Mutating a nanobody against a DUF2203 protein

The target, a DUF2203 domain-containing protein (possibly one domain of it) from a Chloroflexota bacterium: MPRRFSREEADALLPEIAPHLTQLRDLKHQNDETRSAVDDLQSTLKGNGHGLDVDMARLSRALQSTGAAINGLIERVTSLGVEVKDLELGLVDFRGERDGREIYLCWKLGEERVAFWHELNAGYASRQPLD

The starting nanobody: EVQLQASGGGLVQAGGSLRLSCAASGSISSFYIMAWYRQSPGKERELVAKSFSKSANYADSVKGRFTISNDAAKNTVDLQMNSLKPEDTAVYYCNARNLLVVGSPGGRGNVWGQGTQVTVSS

Co-folded model of the target and the binder:
């Protein structure tokens, strides 16, 4: 069965996962910059079809390295039973229960504690206060 | 950028089983949210099941009957459908949401496969 969290259990994980989510957000920004550099290089080389293979290979390796680091951190967070939902916001969900049914407890970087929830088929935009 | 191809649909009698498979052209990693949707004629596309890392979520109408599973080695996301009912008749679509691209400038984070028809006869 999927792990279910009380609000208190989810709160207890925040000190452990917040640094990982901060690092994930930084890595996502790095990935965005590298992808932008790829786009810029491809735009510069359009019409010729022959760019510098060394530059493209370097950018490709950077994307692979950043992707591998992101995967490792996501797996570390998810091994705790936490579901990562948005790398930019540092947004996570914890499976919880409310009124006899499964829900998500919802938290993101910058929030002091787990204070929101939403339905399993909904997301951040529709989340409701717990109190 | 991955491309998705759904397969495994067909005609089956009520109470029967089918296994749908969604093959990906590229590596599916921990930052992809994988999902199956379905669409019946005249209705909106609805979520059937989704998988992220080791978690799975199901629509109420399929809980206990359908199982989503990922196979990273084969780059597939499968939907095992048991105890099929006529109301499960639909075109089934697989979807991948890439967390690396969601919220990025100019990025598109959703990729859809072509559908596969499932028909359940009474």
């Amino acid at each position: 069965m999927p792990r279910r969290f009380s609000r208190e259990e989810a709160d207890a994980l925040l000190p452990e996962i917040a640094p990982h989510l901060t690092q994930l957000r930084d890595l996502k920004h790095q990935n965005d910059e590298t992808r932008s550099a790829v786009d810029d290089l491809q735009s510069t080389l359009k019409g010729n079809g022959h760019g510098l293979d060394v530059d493209m290979a370097r950018l490709s390796r950077a994307l692979q390295s950043t992707g591998a680091a992101i995967n490792g951190l996501i797996e570390r967070v998810t091994s705790l039973g936490v579901e990562v939902k948005d790398l930019e916001l540092g947004l996570v969900d914890f499976r919880g229960e409310r009124d006899g049914r499964e829900i998500y407890l919802c938290w993101k970087l910058g929030e002091e504690r787990v204070a929101f929830w939403h339905e399993l088929n909904a997301g951040y935009a529709s989340r409701q206060p717990l109190d | 950028e991955v491309q998705l191809q759904a397969s495994g649909g067909g005609l089956v009698q009520a109470g029967g089983s089918l296994r749908l498979s969604c093959a990906a052209s590229g590596s599916i990693s921990s930052f992809y949210i994988m999902a199956w949707y379905r669409q019946s004629p005249g209705k909106e596309r609805e979520l059937v099941a989704k998988s992220f890392s080791k978690s799975a979520n199901y629509a109420d109408s399929v809980k206990g009957r359908f199982t989503i599973s990922n196979d990273a080695a084969k780059n597939t996301v499968d939907l095992q459908m048991n105890s099929l009912k006529p109301e499960d008749t639909a075109v089934y679509y697989c979807n991948a949401r890439n967390l690396l691209v969601v919220g990025s400038p100019g990025g598109r984070g959703n990729v859809w496969g072509q559908g596969t028809q499932v028909t359940v006869s009474s």

The site combined target helices carrying Lys28, Asp32, Ile70, Asn71 and Thr78 with strands and loops carrying Val84, Lys85, Leu87 and Arg95. The nanobody met it with all three binding loops, CDR1, CDR2 and CDR3. Residues are numbered sequentially along each chain, not by an antibody scheme.

Every structure and binding outcome here came from computer prediction, not from measurement. Each mutant was made from the best design so far, called the parent, and compared with it. Mutations always refer to the nanobody.

1. Our calculations indicated that Leu100Met disfavored complex formation. In the parent, this CDR3 leucine rested against the target's Ile70, whereas the mutant could not be placed reliably. Methionine is also hydrophobic, but it is longer and more flexible, and may have filled the spot less snugly. The starting design remained the parent.

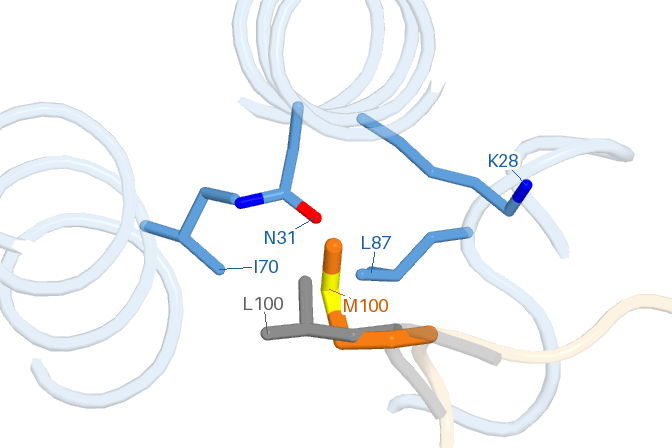
Leu100Met near target Lys28, Asn31, Ile70 and Leu87, with the old side chain gray, the new one orange and target residues blue. Each close-up shows one of several predicted models, with close polar atoms joined by dashes; the description keeps to bonds found in a majority of the models.

2. Ser30Gly+Lys50Phe+Phe52Lys was predicted to make the nanobody a much weaker binder. Ser30 in CDR1 had only grazed the target. In CDR2, Lys50 had sat near the like-charged target Lys85, and Phe52 had leaned on target Val84. No dependable pose emerged. Putting a charge in place of a hydrophobic contact may have outweighed any relief of repulsion, but the mutations were not tested separately. All were dropped.

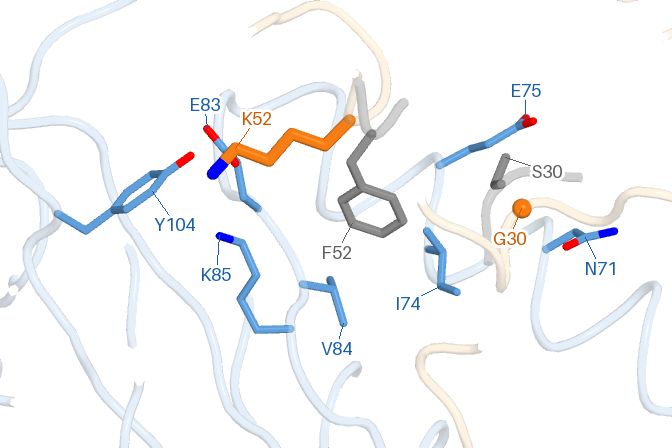
Phe52Lys and Ser30Gly laid onto the parent's pose, with target Asn71, Ile74, Glu75, Val84 and Lys85.

3. For Ala56Tyr+Leu99Tyr, the computed verdict was unfavorable. Ala56 in CDR2 had been at the fringe, by target Arg95, while Leu99 in CDR3 had nestled against target Val84, Lys85 and Leu87. The mutant's placement was uncertain. Either bulky ring could have crowded the interface, and neither was kept.

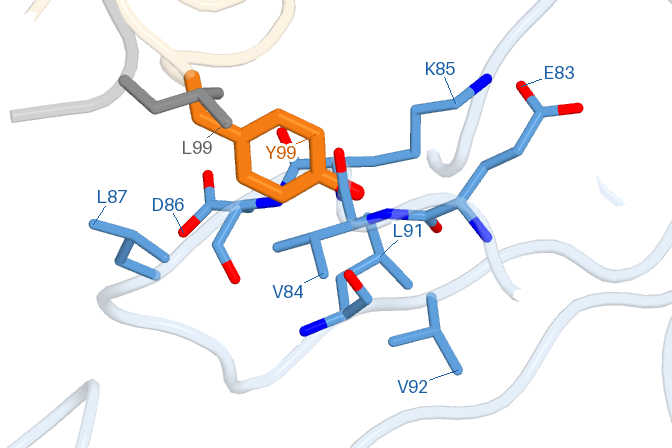
Leu99Tyr laid onto the parent's pose, with target Val84, Lys85, Asp86 and Leu87.

4. Ala56Glu came out as probably a neutral change in the modelling. Alanine had just brushed target Arg95, and glutamate made no lasting contact despite its complementary charge, although the nanobody's Asn57 now lay against that arginine. The parent stayed as it was.

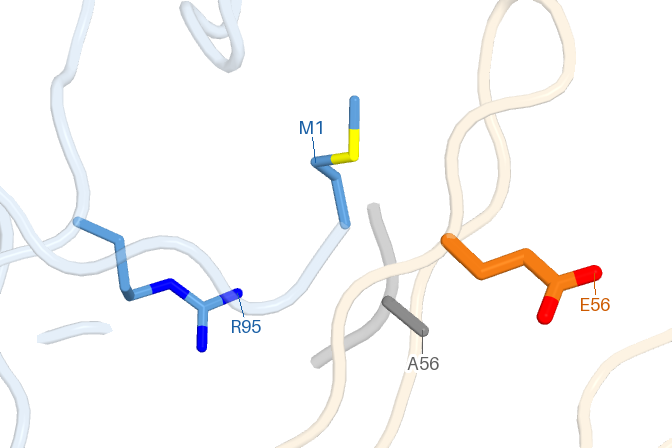
Ala56Glu with target Met1 and Arg95.

5. For the Leu100Ala mutant, predicted binding deteriorated. Alanine lacks most of the side chain that had reached target Ile70, and no trustworthy pose was found. Together with the methionine result, this suggested that both size and shape mattered here. Leu100 stayed.

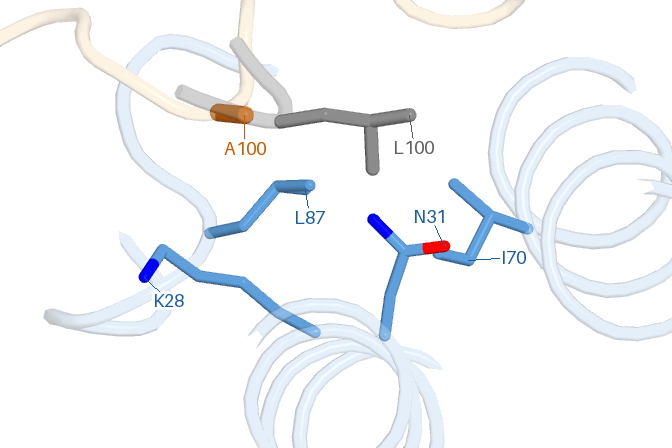
Leu100Ala with target Lys28, Asn31, Ile70 and Leu87.

6. With Phe31Leu+Ser53Arg, binding was expected to be comparable to the parent's. The pose, however, was different. Phe31 in CDR1 had touched target Asn71, and Ser53 in CDR2 had hydrogen-bonded to target Thr78. Now Leu31 lay against target Asp55 and Leu59, while Arg53 formed a salt bridge with target Asp40 and touched Leu41. The pair therefore said little about the original site, and was not adopted.

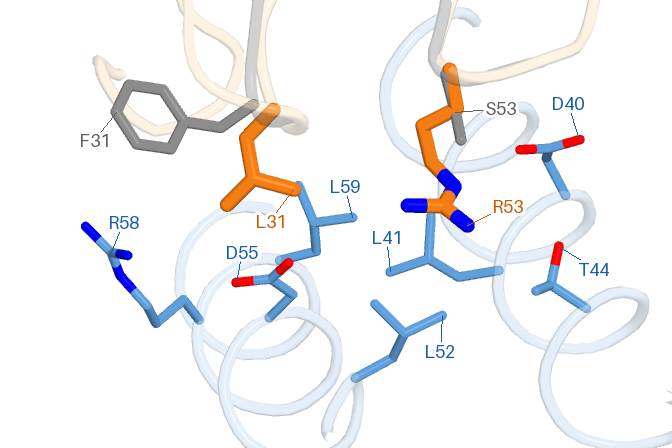
Ser53Arg and Phe31Leu, with the parent laid onto the new pose, near target Asp40, Leu41, Asp55 and Leu59.

7. The calculations indicated that Ser30Ala favored complex formation. Serine had skimmed the target's Asn71, Ile74 and Glu75. Alanine settled against Ile74 and Glu75, and its backbone hydrogen-bonded to Asn71. In CDR3, Val101 also gained contact with target Arg35. Losing the hydroxyl plausibly let CDR1 sit closer to the helix in this setting. This mutant became the parent.

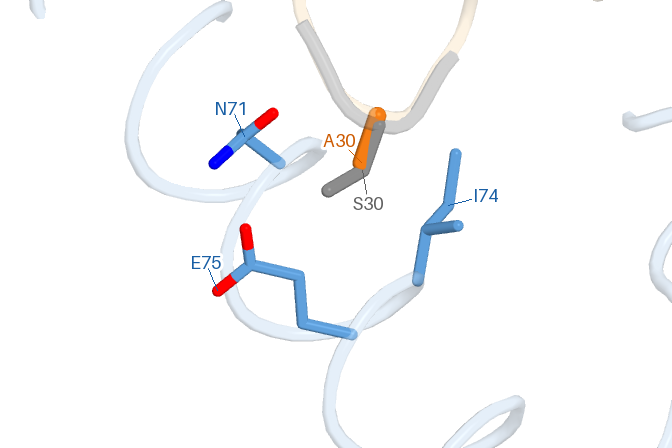
Ser30Ala with target Asn71, Ile74 and Glu75.

8. Leu100Tyr rendered the nanobody far less potent in the prediction. In the new parent, Leu100 fitted against both Asn31 and Ile70 of the target. With tyrosine there was no convincing pose, perhaps because a large, polar-tipped ring could not fit between those helices. It was discarded.

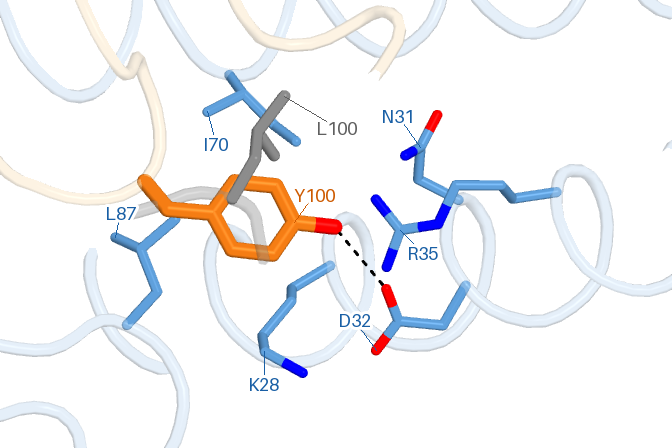
Leu100Tyr with target Lys28, Asn31, Arg35, Ile70 and Leu87.

9. Looking at Leu100Met on the Ala30 parent, the computed verdict was unfavorable. Methionine kept leucine's contacts with target Asn31 and Ile70, but the surroundings shifted. Lys50 gained a hydrogen bond to target Tyr104, and Phe52 replaced Ala30 against target Ile74. Meanwhile, Val101 left target Arg35, and the Ala56 backbone lost a hydrogen bond to target Arg95. Touching the same neighbors was apparently not enough, and leucine was retained.

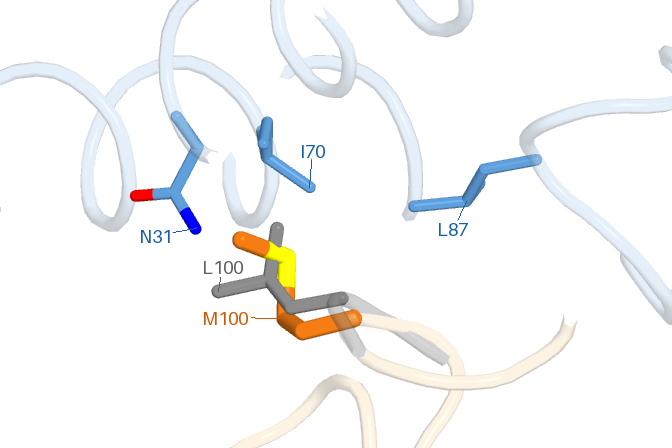
Leu100Met with target Asn31, Ile70 and Leu87.

10. Ala56Glu, also repeated on the Ala30 parent, was modelled as probably a worse binder. The backbone hydrogen bond to target Arg95 gave way to glancing contact with that residue and target Pro2. Ala30 lost target Ile74 and Val101 lost target Arg35. New Phe52 contacts and a salt bridge from framework Lys63 to target Glu102 evidently did not compensate. A previously neutral mutation had become a cost, and it was left out.

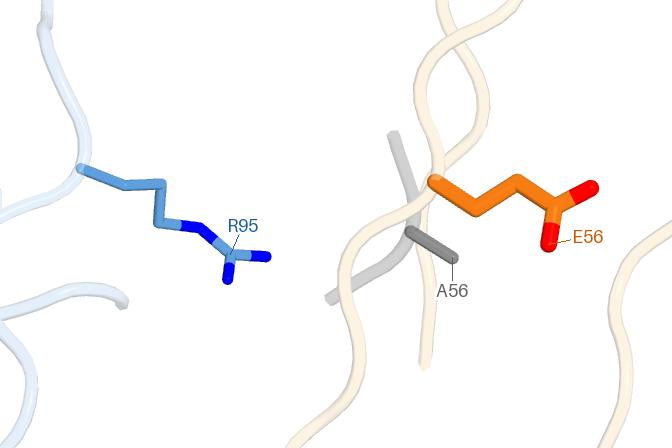
Ala56Glu with target Arg95.

11. For Ser53Thr+Leu100Arg+Gly103Gln, predicted binding fell sharply. Ser53 had bonded to target Thr78, Leu100 had sat against target Asn31 and Ile70, and Gly103 in CDR3 had hardly reached target Lys28. The mutant could not be positioned with confidence. Arginine at the sensitive position 100 was a natural suspect, though the other mutations may have contributed. None was kept.

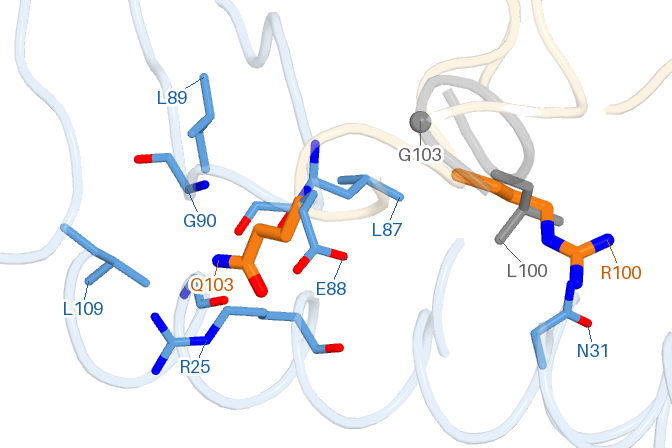
Leu100Arg and Gly103Gln laid onto the parent's pose, with target Arg25, Asn31, Leu87 and Glu88.

12. With Asn57Glu+Leu99Val, binding was expected to be much poorer. Asn57 in CDR2 had hydrogen-bonded to target Arg95 and Tyr104, and Leu99 had covered target Val84, Lys85 and Leu87. No reliable complex was obtained. Valine may have been too short, or glutamate ill-suited to its surroundings, and the pair could not distinguish these explanations. The parent was unchanged.

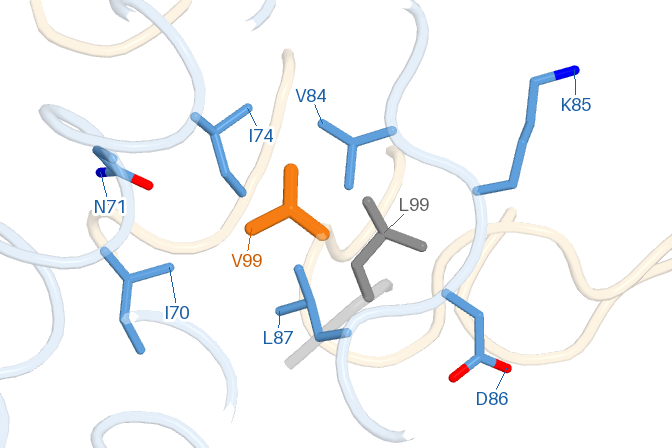
Leu99Val with target Ile70, Ile74, Val84, Lys85 and Leu87.

13. Our calculations indicated that Ala30Ser+Val101Ala+Val102Ile disfavored binding. Serine gave up alanine's hold on the target helix and only grazed Asn71, while Ala101 lost valine's contact with target Arg35. Ile102 preserved the backbone hydrogen bond to target Lys28, an interaction that needs no particular side chain. In CDR2, Phe52 and Ala56 lost their contacts with target Glu83 and Arg95, respectively. The set was dropped.

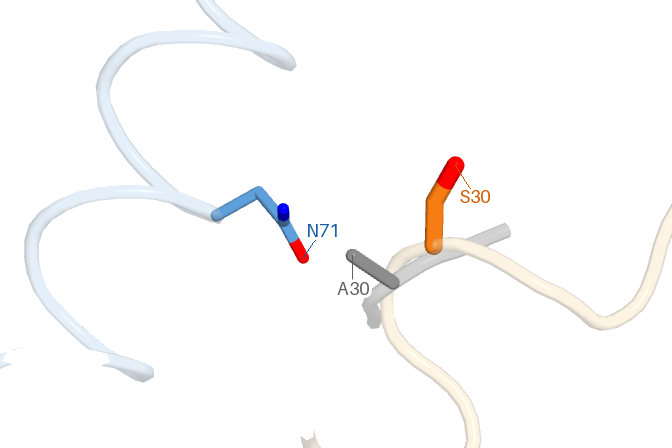
Ala30Ser, with the parent laid onto the new pose, beside target Asn71.

14. Ala56Thr was predicted to make the nanobody less potent. The backbone hydrogen bond to target Arg95 disappeared, and threonine found no steady partner. Ala30 also came away from target Ile74 and Glu75, and Phe52 from target Glu83. As with glutamate on this parent, a larger side chain seemed to disturb how the loops sat. Ala56 stayed.

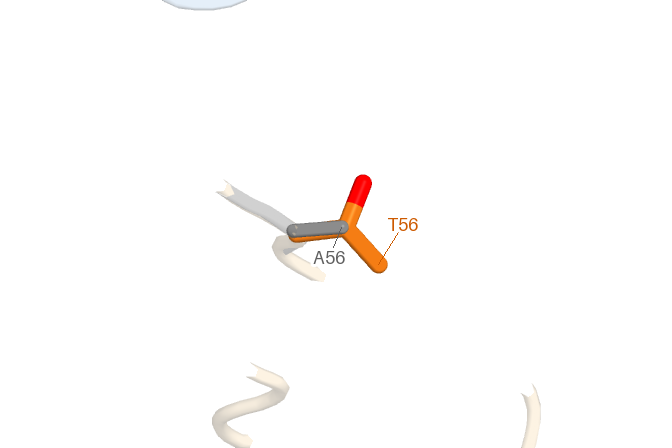
Ala56Thr, with the parent laid onto the new pose and no target residue close enough to draw.

15. For Pro105Val, the modelled verdict was unfavorable. This CDR3 proline had scarcely touched target Asp32, and valine made no stable contact. Yet Val101 lost target Arg35, Val102 lost its backbone bond to target Lys28, and Ala30 slipped from target Ile74 toward Asn71. The Lys63 salt bridge to target Glu102 appeared without rescuing the mutant. Proline, whose ring restricts the backbone, may have been holding the loop in shape, and it was retained.

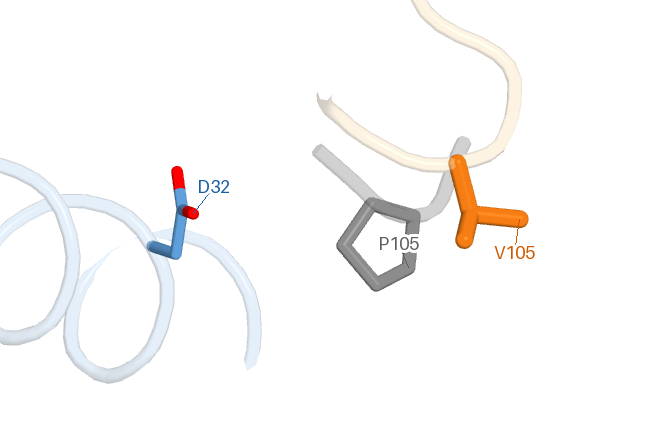
Pro105Val with target Asp32.

16. Ser53Arg+Ala56Glu+Asn98Asp emerged from the calculations as probably a better binder. Arg53 traded serine's bond to target Thr78 for a hydrogen bond to Asn71, contact with Ile74 and a salt bridge to Glu75. Its long stem and charged tip suited that mixed surface. Glu56 kept the backbone bond to target Arg95, and position 98 in CDR3 made no steady contact before or after. Ala30 lost its grip on the helix, while Phe31 gained target Gly67, Ile70 and Ile74. Arg53 showed the most visible change, but no mutant isolated it, and all three mutations passed into the new parent.

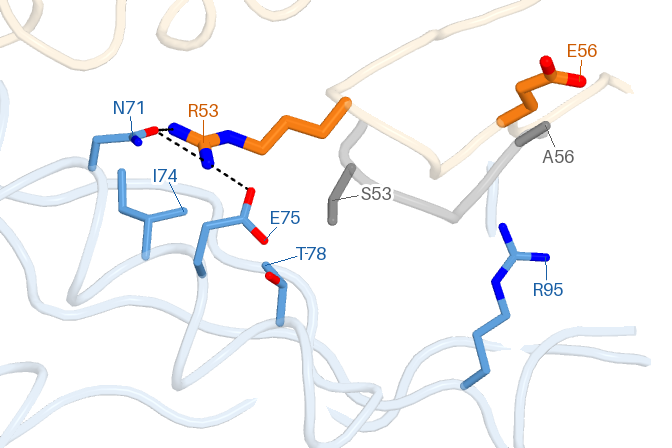
Ser53Arg and Ala56Glu with target Asn71, Ile74, Glu75, Thr78 and Arg95.

17. For Ala30Ser+Asn57Val, predicted binding improved. Ala30 had by now been only skimming target Asn71, and the restored serine hydrogen-bonded to it. Val57 exchanged asparagine's hydrogen bonds to target Arg95 and Tyr104 for nonpolar contact with Arg95 and Leu120, presumably using the arginine's hydrocarbon stem. Leu99 gained contact with target Lys85, while Ser55 lost a hydrogen bond to target Glu83. Both mutations were kept, with their individual shares unknown.

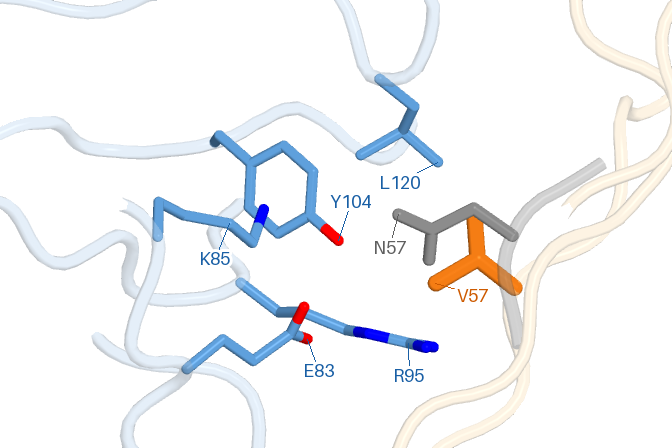
Asn57Val with target Glu83, Lys85, Arg95, Tyr104 and Leu120.

That last mutant was the best design overall, with a confidently modelled interface and predicted binding far better than the start's. It carried Ser53Arg+Ala56Glu+Asn57Val+Asn98Asp, with position 30 back at serine.

The final sequence: EVQLQASGGGLVQAGGSLRLSCAASGSISSFYIMAWYRQSPGKERELVAKSFRKSEVYADSVKGRFTISNDAAKNTVDLQMNSLKPEDTAVYYCNARDLLVVGSPGGRGNVWGQGTQVTVSS

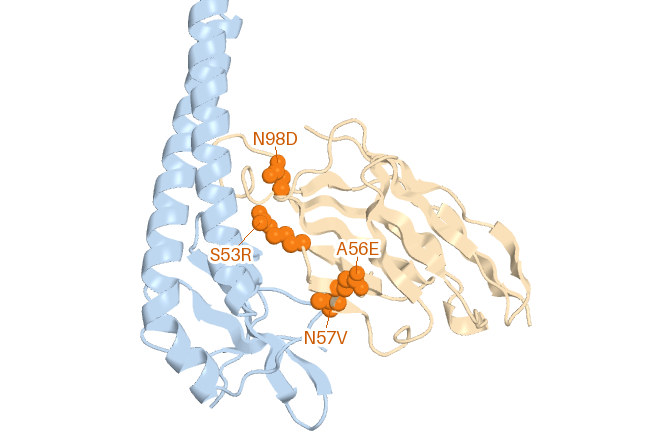
The whole final complex, with the target pale blue, the nanobody pale orange and side chains that differ from the start shown as orange spheres.

The predictions favored a hydrophobic center supplied by CDR3, with Leu100 on target Ile70 and Leu99 on target Lys85 and Leu87. Every replacement of Leu100 fared worse, whether smaller, more flexible or aromatic. Leu99 was changed only alongside other mutations, but those mutants also lost ground. Further along the loop, the Val102 backbone bonded to target Lys28, and Ser104 to Lys28 and Asp32, with Pro105 preferred over valine.

On the target helix from Gly67 to Glu75, the favored design used the aromatic Phe31 and Phe52 around Ile74, and the long, positive Arg53 to reach Glu75. Position 30 did best with a small residue, alanine in the early setting and serine in the final one. Across the strands, it placed the compact, nonpolar Val57 against target Arg95 and Leu120, with the backbone of residue 56 bonded to Arg95. Nanobody Arg97 and Lys63 paired with target Asp86 and Glu102, and framework Leu47 touched target Asn121. Lys50 remained near the like-charged target Lys85, and its only replacement came in a mutant that fared much worse.

The predictions argued against disturbing the two leucines or Pro105, and against assuming that an opposite charge nearby will form a salt bridge. They also favored retesting mutations as the parent changes, since Ala56Glu was neutral on one parent, harmful on another, and present in the best design.